# Mutations in a nanobody directed at a DUF3717 domain

A glycine, with no side chain to cover it, lies among the helical residues of the binding site on the target, a DUF3717 domain-containing protein from Paraburkholderia sediminicola. Around it are hydrophobic and charged side chains and a neighboring loop.

Target sequence: MDQQPALPEEPHVTIVDVENAINVWRNRSPSPVSDDEPLILCTQARTLADLYGRMIVDRRTSVPIANVTAAQKVALEQAKP

Starting nanobody sequence: QVQLVESGGGLVQPRGSLRLSCAASGFLFSIYVMSWYRQAPGKEREMVSTIAPSGDSTNYSDSVKGRFTISRDNAKNTVYLHMNSLKPEDTAVYYCNARYLNDQPWGQGTQVTVSS

Predicted complex (target, then binder):
């Protein structure tokens, strides 16, 4: 999968970026230790999983950042080192 | 202990209808992309339909568009494939697949046979 679209000069988010961010959030907040503790530990990973899943279904490897929700943008930014 | 169990397959006449179910356990179903694939004898396994974790986005192969509908019920950890206007060419083993990052479990499949 080395084919990327000819990048426009506008910013975009790749599916690899989303996957990496999901992994960061999972490492910071491991799976809930019980069924009664899912909410806070999964919030950022959950919103990114929705973005990731839509990209898979739509067969897109990237989307313009304008098409990413505010919560998803925050989760992506906060996953950076 | 991850499991995907398909059911609802069987023998059906052309132009008939059938609903497949796939019950999931052992993972957080609501964050997975769910898909149906099928494999006919002598052919490669092919995607039939896929649905996003929220259920708000779906995709279909050209061969089934307008005839098949994918849906999911995250409260029941189940994905469905409603098949209408069935043709002999739809005869295959139908497989349920879940995908989240590198985690891509498969079910064992359910046989659908369309014949007069």
């Amino acid at each position: 999968m080395d084919q990327q679209p000819a990048l426009p000069e506008e910013p975009h988010v790749t599916i690899v970026d989303v996957e990496n961010a999901i992994n960061v959030w999972r490492n910071r907040s491991p799976s809930p230790v019980s069924d009664d503790e899912p909410l806070i530990l999964c919030t950022q990973a959950r919103t990114l999983a929705d973005l990731y899943g839509r990209m898979i279904v739509d067969r897109r490897t990237s989307v313009p950042i304008a098409n990413v929700t505010a919560a998803q943008k925050v989760a992506l930014e906060q996953a950076k080192p | 202990q991850v499991q995907l169990v398909e059911s609802g397959g069987g023998l059906v006449q052309p132009r008939g209808s059938l609903r497949l179910s796939c019950a999931a356990s052992g993972f957080l179903f609501s964050i997975y992309v769910m898909s149906w694939y099928r494999q006919a004898p002598g052919k490669e396994r092919e995607m039939v339909s896929t649905i996003a974790p929220s259920g708000d986005s779906t995709n279909y192969s050209d061969s089934v568009k307008g005839r098949f509908t994918i849906s999911r019920d995250n409260a029941k950890n189940t994905v469905y494939l409603h098949m209408n206007s069935l043709k002999p060419e739809d005869t295959a083993v139908y497989y349920c697949n879940a995908r989240y990052l590198n985690d891509q479990p498969w079910g064992q499949g359910t046989q659908v046979t369309v014949s007069s």

All structures and changes in binding described here were computed, and none was measured. Numbering is sequential along each chain and follows no antibody scheme. Every mutation was made in the binder, and each candidate was compared with its parent, the best design up to that point.

## T58G

Thr58 in CDR2 only grazed target Val57. The T58G variant was expected to bind less tightly than the parent, and it had no reliable pose. So marginal a contact hardly explains this, though glycine may have loosened the strand.

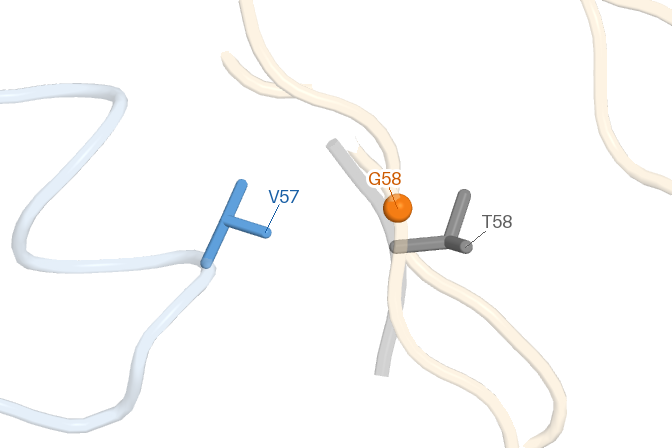
T58G beside target Val57, with the old side chain in gray, the new in orange and target residues in blue. In every panel, a dashed line is a polar contact in that particular model; the text follows the consensus of the predictions, so the two can differ.

## V33P

Val33 in CDR1 packed against target Gly53 and Ile56. V33P was dropped for weaker predicted binding. Its placement was uncertain, possibly because proline restricts the backbone and replaces a branched side chain suited to the open surface over the glycine.

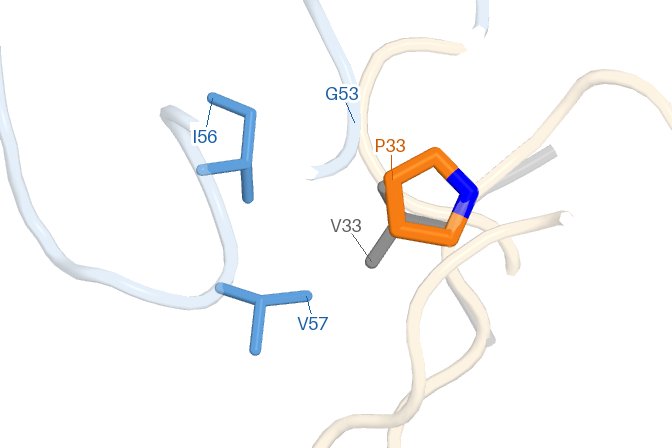
V33P, laid onto the parent's pose, with target Gly53, Ile56 and Val57.

## V33A

V33A shortened the same valine over target Gly53 and Ile56. Weaker binding was computed, again without a dependable pose. Together with the proline result, this suggested that valine's branched shape was needed to cover the patch.

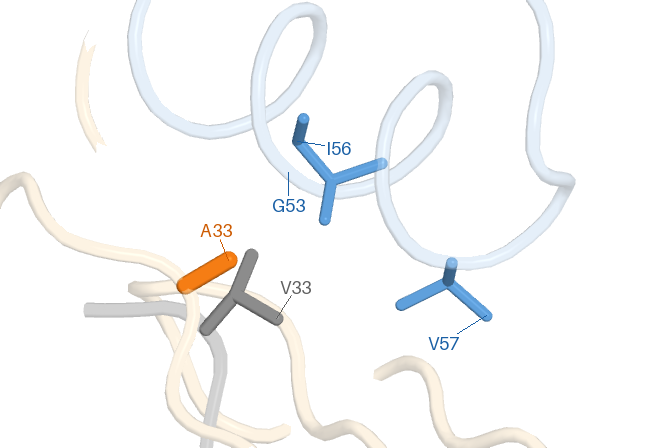
V33A with target Gly53, Ile56 and Val57.

## T50W, P53L and R99M

Binder Thr50, Pro53 and Arg99 rested on target Val57, Gly53 and Ile56, respectively. With T50W, P53L and R99M, the binder was predicted to hold far less tightly than the parent. No convincing complex emerged. Tryptophan and leucine may have crowded the helix, but the mutations could not be judged separately.

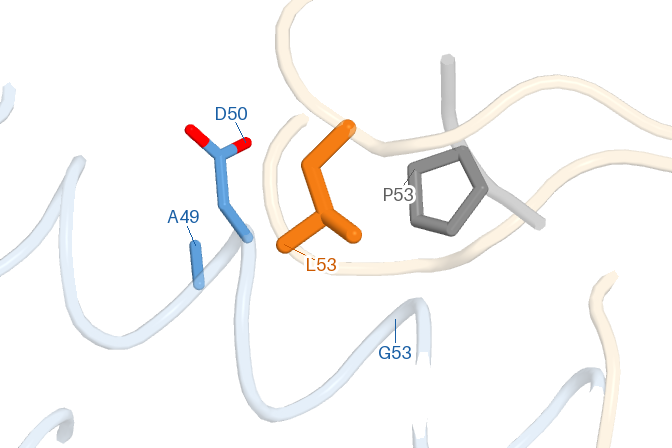
P53L with target Ala49, Asp50 and Gly53.

## Y100K

Tyr100 in CDR3 lay against target Ile22, Arg26 and Ala49. The Y100K variant was set aside, as its modelled binding was weaker. Its pose was unresolved, but a flexible cation is probably a poor substitute for a ring on a largely nonpolar patch bordered by arginine.

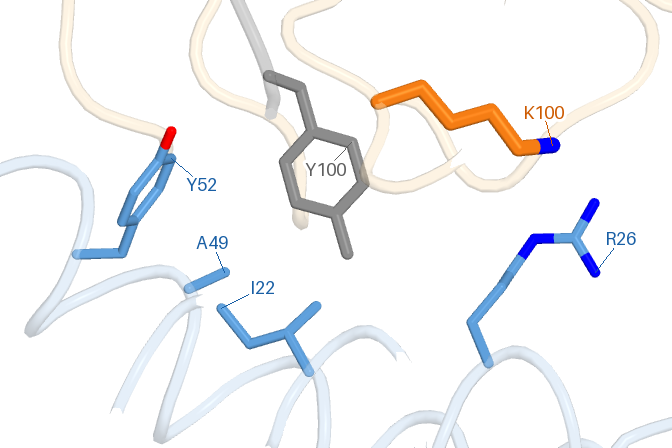
Y100K with target Ile22, Arg26, Ala49 and Tyr52.

## V33S, N59V and Y100V

V33S altered the contact with target Gly53 and Ile56, and Y100V the contact with Ile22, Arg26 and Ala49. N59V replaced an asparagine hydrogen-bonded to the target's Val57 backbone. The calculation gave much weaker binding and no trustworthy pose. Reduced nonpolar coverage and removal of a hydrogen-bonding group could both have contributed.

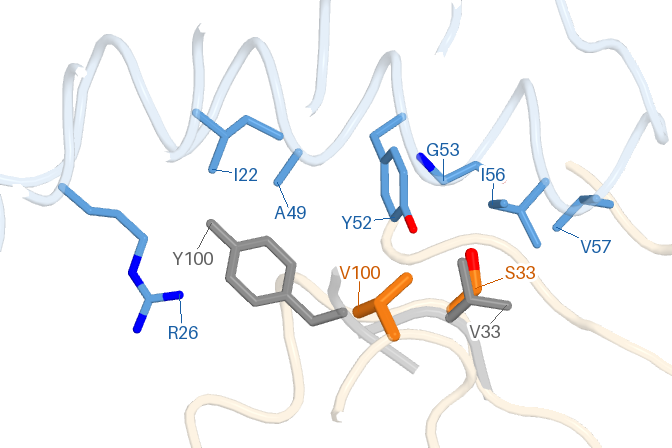
Y100V and V33S, laid onto the parent's pose, with target Ile22, Arg26, Ala49, Gly53 and Ile56.

## S54R

Ser54 in CDR2 made no persistent contact with the target. The S54R variant was expected to bind far more tightly and became the parent. The arginine packed against target Asp50 and formed a salt bridge with it, apparently reaching a charge that serine was too short to use.

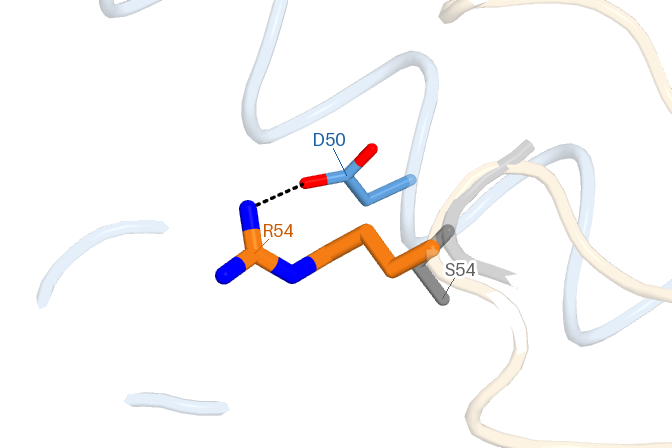
S54R with target Asp50.

## I31V, A52S and L101A

This candidate combined I31V, A52S and L101A. Binder Ile31 had touched target Ala49, Ala52 had touched target Arg54 and Val57, and Leu101 had touched target Glu19 and Tyr52. The variant was kept as the new parent, with better predicted binding.

Val31 now met target Leu41, Arg46 and Ala49, Ser52 only brushed Val57, and Ala101 met Glu19 and Ile22. Binder Arg99 gained a salt bridge to target Glu19 and a hydrogen bond to Tyr52, and binder Asn59 packed against Val57. Binder Val33 lost its contact with target Val57, and Ser57 its hydrogen bond to Asp58. The smaller residues at 31 and 101 may have let the loops resettle, though no single mutation could be credited.

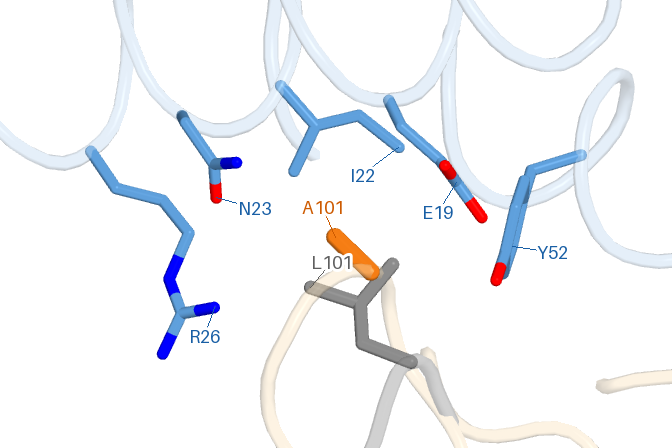
L101A with target Glu19, Ile22, Asn23, Arg26 and Tyr52.

## Q104R

Gln104 in CDR3 had no lasting target contact. Computed binding for Q104R was essentially unaltered, and the parent was retained. Arg104 formed a salt bridge with target Glu19, while binder Val31 lost contact with Arg46. The bridge may have added little because binder Arg99 already paired with that glutamate in the parent.

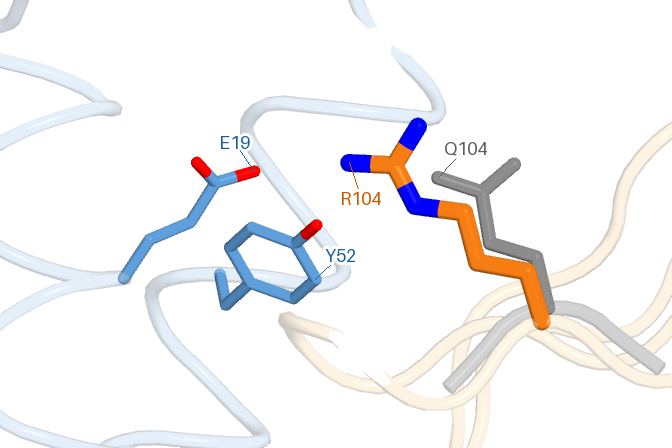
Q104R with target Glu19 and Tyr52.

## L28Y, S52L and Y100K

Binder Leu28 packed against target Leu41, and Ser52 skimmed Val57. Binder Tyr100 contacted target Ile22, Arg26, Leu41 and Ala49 and hydrogen-bonded to the Ala45 backbone. The variant carrying L28Y, S52L and Y100K was predicted to bind far less tightly and could not be placed reliably. Y100K had already been unfavorable alone, but its share here was unknown.

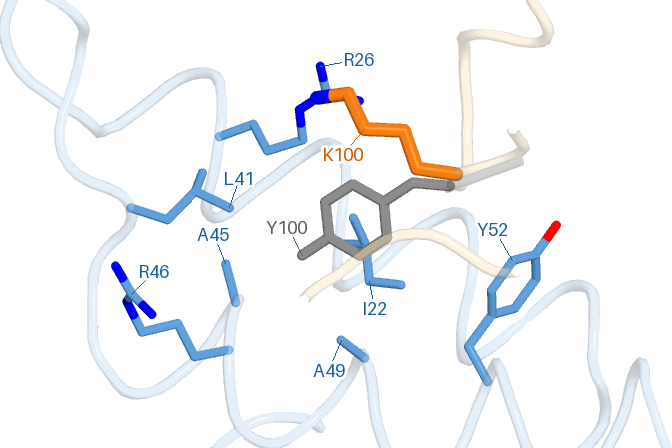
Y100K, laid onto the parent's pose, with target Ile22, Arg26, Leu41, Ala45 and Ala49.

## Y100F, A101L and D103G

Y100F removed the hydroxyl from the ring just described. A101L restored leucine where alanine touched target Glu19 and Ile22, and D103G removed a salt bridge to target Arg26. This variant became the parent, with a large predicted gain in binding.

Phe100 packed against target Ile22, Pro38, Leu41 and Ala49, and Leu101 against Glu19, Ile22, Arg26 and Tyr52. Gly103 lay just within reach of target Glu37. The binder's N-terminus also engaged the target loop: the backbones of Gln1 and Val2 hydrogen-bonded to Ser34 and Asp35, respectively, and Val2 packed against Asp35. Binder Arg99 gave up its bonds to Glu19 and Tyr52, and Asn59 its packing against Val57. Nonpolar packing and loop contacts seemed to outweigh the lost polar pairs.

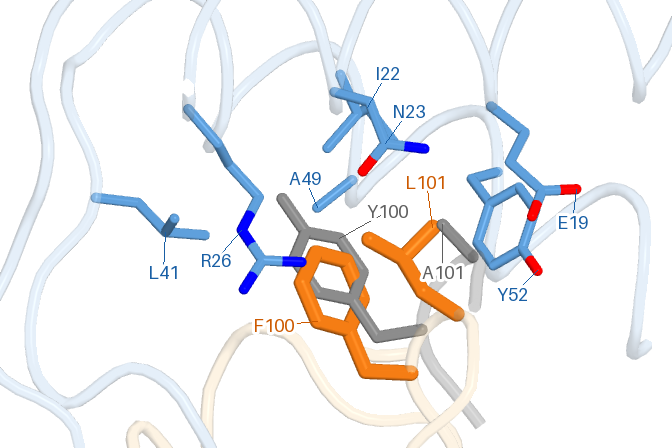
Y100F and A101L with target Glu19, Ile22, Arg26, Leu41, Ala49 and Tyr52.

## F100L

Binder Phe100 bridged target Ile22, Pro38, Leu41 and Ala49. Much weaker binding was computed for F100L. Leucine touched only Ala49 and Tyr52 of the target, and the N-terminal contacts disappeared. It probably lacked the breadth to span the helices and loop.

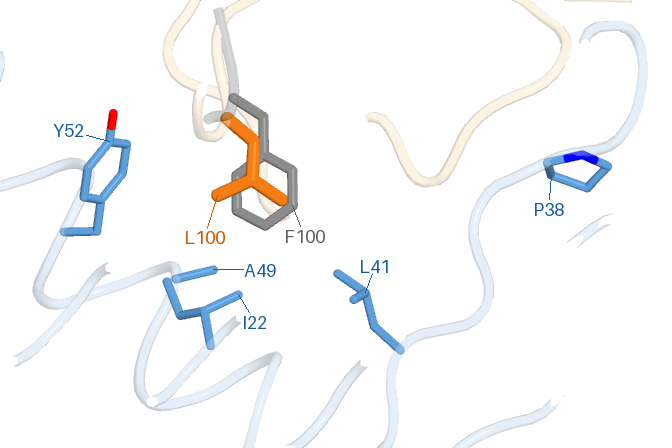
F100L with target Ile22, Pro38, Leu41, Ala49 and Tyr52.

## Y32K, R54I and N59S

Binder Tyr32 packed against and hydrogen-bonded to target Glu37, Arg54 paired with target Asp50, and Asn59 bonded to the target's Val57 backbone. Together, Y32K, R54I and N59S were expected to weaken binding greatly.

Lys32 formed a salt bridge with Glu37, but Ile54 and Ser59 scarcely reached their former partners. Binder Gly26 and Leu28 lost backbone hydrogen bonds to target Ser34 and Pro38, and Phe100 left Pro38. The new charge pair apparently could not offset these losses.

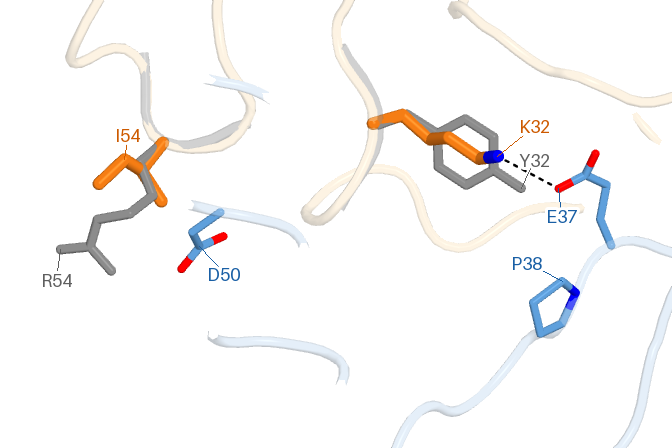
Y32K and R54I with target Glu37, Pro38 and Asp50.

## V31W

Val31 in CDR1 sat against target Leu41, Arg46 and Ala49. V31W was rejected, with far weaker modelled binding. Tryptophan kept those partners and added Ala45, while binder Leu28 reached target Leu39. However, the N-terminal contacts were lost and binder Arg54 came close to the like-charged target Arg46, suggesting that the bulky ring had shifted the binder.

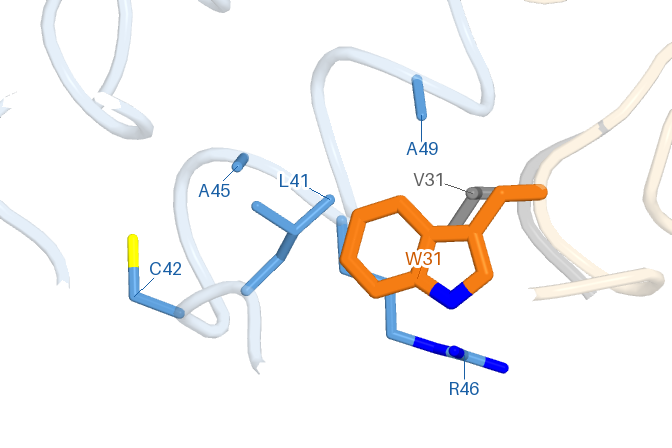
V31W with target Leu41, Cys42, Ala45, Arg46 and Ala49.

## L28Y, R54K and P105Y

Binder Leu28 packed against target Ile40 and Leu41 and shared a backbone hydrogen bond with Pro38. Binder Arg54 paired with target Asp50, and Pro105 grazed Glu37. Computed binding was weaker for the combination of L28Y, R54K and P105Y.

Lys54 preserved the salt bridge, and Tyr105 found no stable partner. Tyr28 spread over target Leu39, Ile40, Leu41 and Arg46, but the Pro38 bond and the N-terminal contacts were gone. A disturbed fit along the loop was a plausible cause.

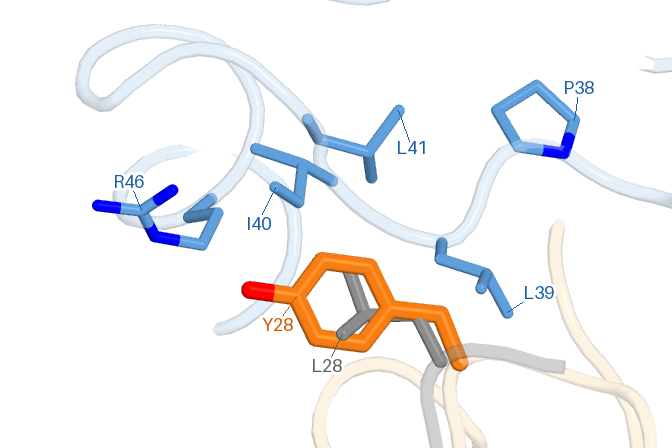
L28Y with target Pro38, Leu39, Ile40, Leu41 and Arg46.

## S52L

In this parent, binder Ser52 packed against target Arg54. The S52L variant was predicted to bind far less tightly and had no credible pose. Since alanine and serine had both been accommodated, space beside the helix was probably too limited for leucine.

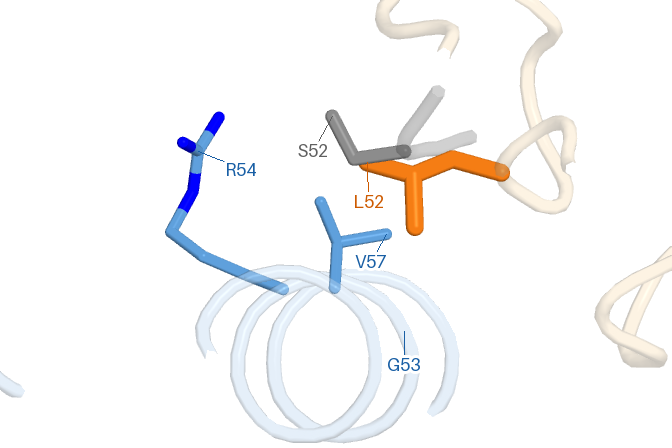
S52L with target Gly53, Arg54 and Val57.

## F100Y

F100Y returned a hydroxyl to the ring lying on target Ile22, Pro38, Leu41 and Ala49. The variant was discarded for a large predicted loss of binding. Tyr100 retained only Ala49, and the N-terminal contacts were lost. Earlier parents had accommodated tyrosine, so the hydroxyl seemed to conflict specifically with this parent's arrangement against the target loop.

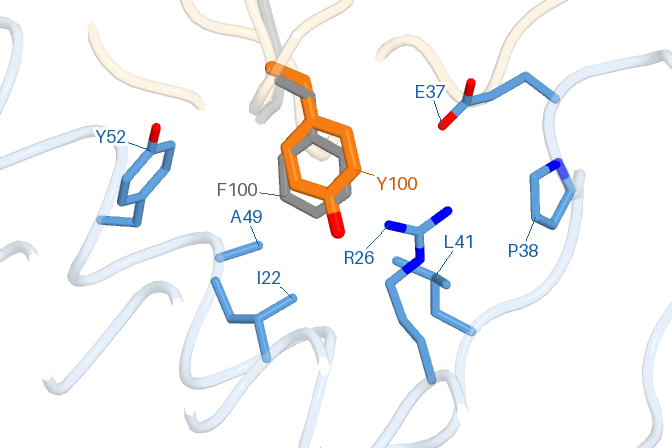
F100Y with target Ile22, Arg26, Glu37, Pro38, Leu41, Ala49 and Tyr52.

## Y32D, T50L and R99K

Binder Tyr32, Thr50 and Arg99 contacted target Glu37, Val57 and Ile56, respectively. For Y32D, T50L and R99K together, computed binding was much weaker. Leu50 still met Val57, but Asp32 and Lys99 made no consistent contacts, and the N-terminus disengaged. Repulsion between Asp32 and target Glu37 may have contributed.

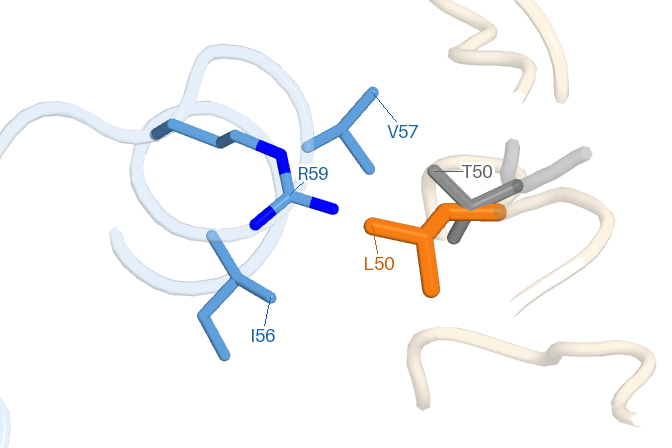
T50L with target Ile56, Val57 and Arg59.

## V31F

V31F placed a phenyl ring where valine met target Leu41, Arg46 and Ala49. The variant was expected to bind less tightly than the parent. Phe31 lost Leu41, although binder Ser30 gained hydrogen bonds to target Arg46. As with tryptophan, the N-terminal contacts vanished and binder Arg54 approached target Arg46, again implying too much bulk.

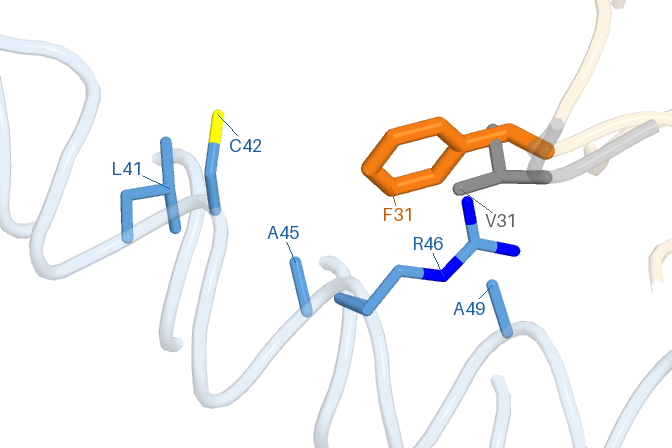
V31F with target Leu41, Cys42, Ala45, Arg46 and Ala49.

## Final design and site requirements

The best design carried I31V, A52S, S54R, Y100F and D103G, with Leu101 restored. It had a confidently modelled interface and was predicted to bind far better than the starting nanobody.

Final sequence: QVQLVESGGGLVQPRGSLRLSCAASGFLFSVYVMSWYRQAPGKEREMVSTISPRGDSTNYSDSVKGRFTISRDNAKNTVYLHMNSLKPEDTAVYYCNARFLNGQPWGQGTQVTVSS

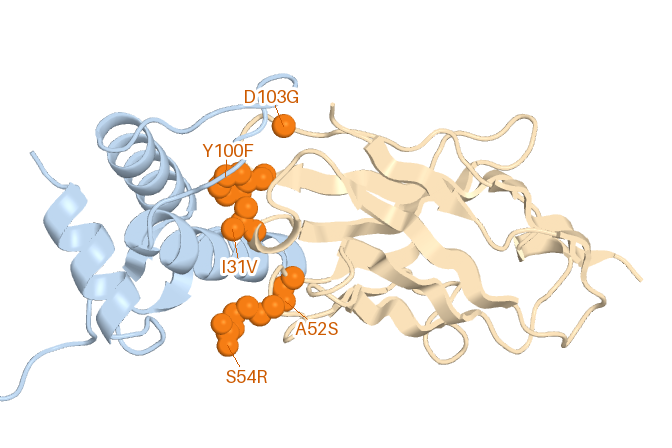
The final complex, with the target in pale blue, the binder in pale orange and side chains differing from the start as orange spheres.

The predictions favored shape-matched nonpolar residues at the center of the interface. These were phenylalanine at binder position 100, spanning target Ile22, Pro38, Leu41 and Ala49, leucine beside it at 101, and valines at 31 and 33, the latter covering target Gly53, Ile56 and Val57. They also favored a small residue at binder position 52 and arginine at 54, facing target Asp50. Along the target loop, the best design used its N-terminus, Gly26, Leu28 and Tyr32, largely through hydrogen bonds.

The predictions disfavored aromatic bulk at binder position 31, proline or alanine at 33, leucine at 52 and glycine at 58. At 100, they disfavored lysine, leucine and, in the final setting, even tyrosine. An additional salt bridge to target Glu19 brought no computed benefit, and extra local contacts did not help when the hold on the target loop was lost.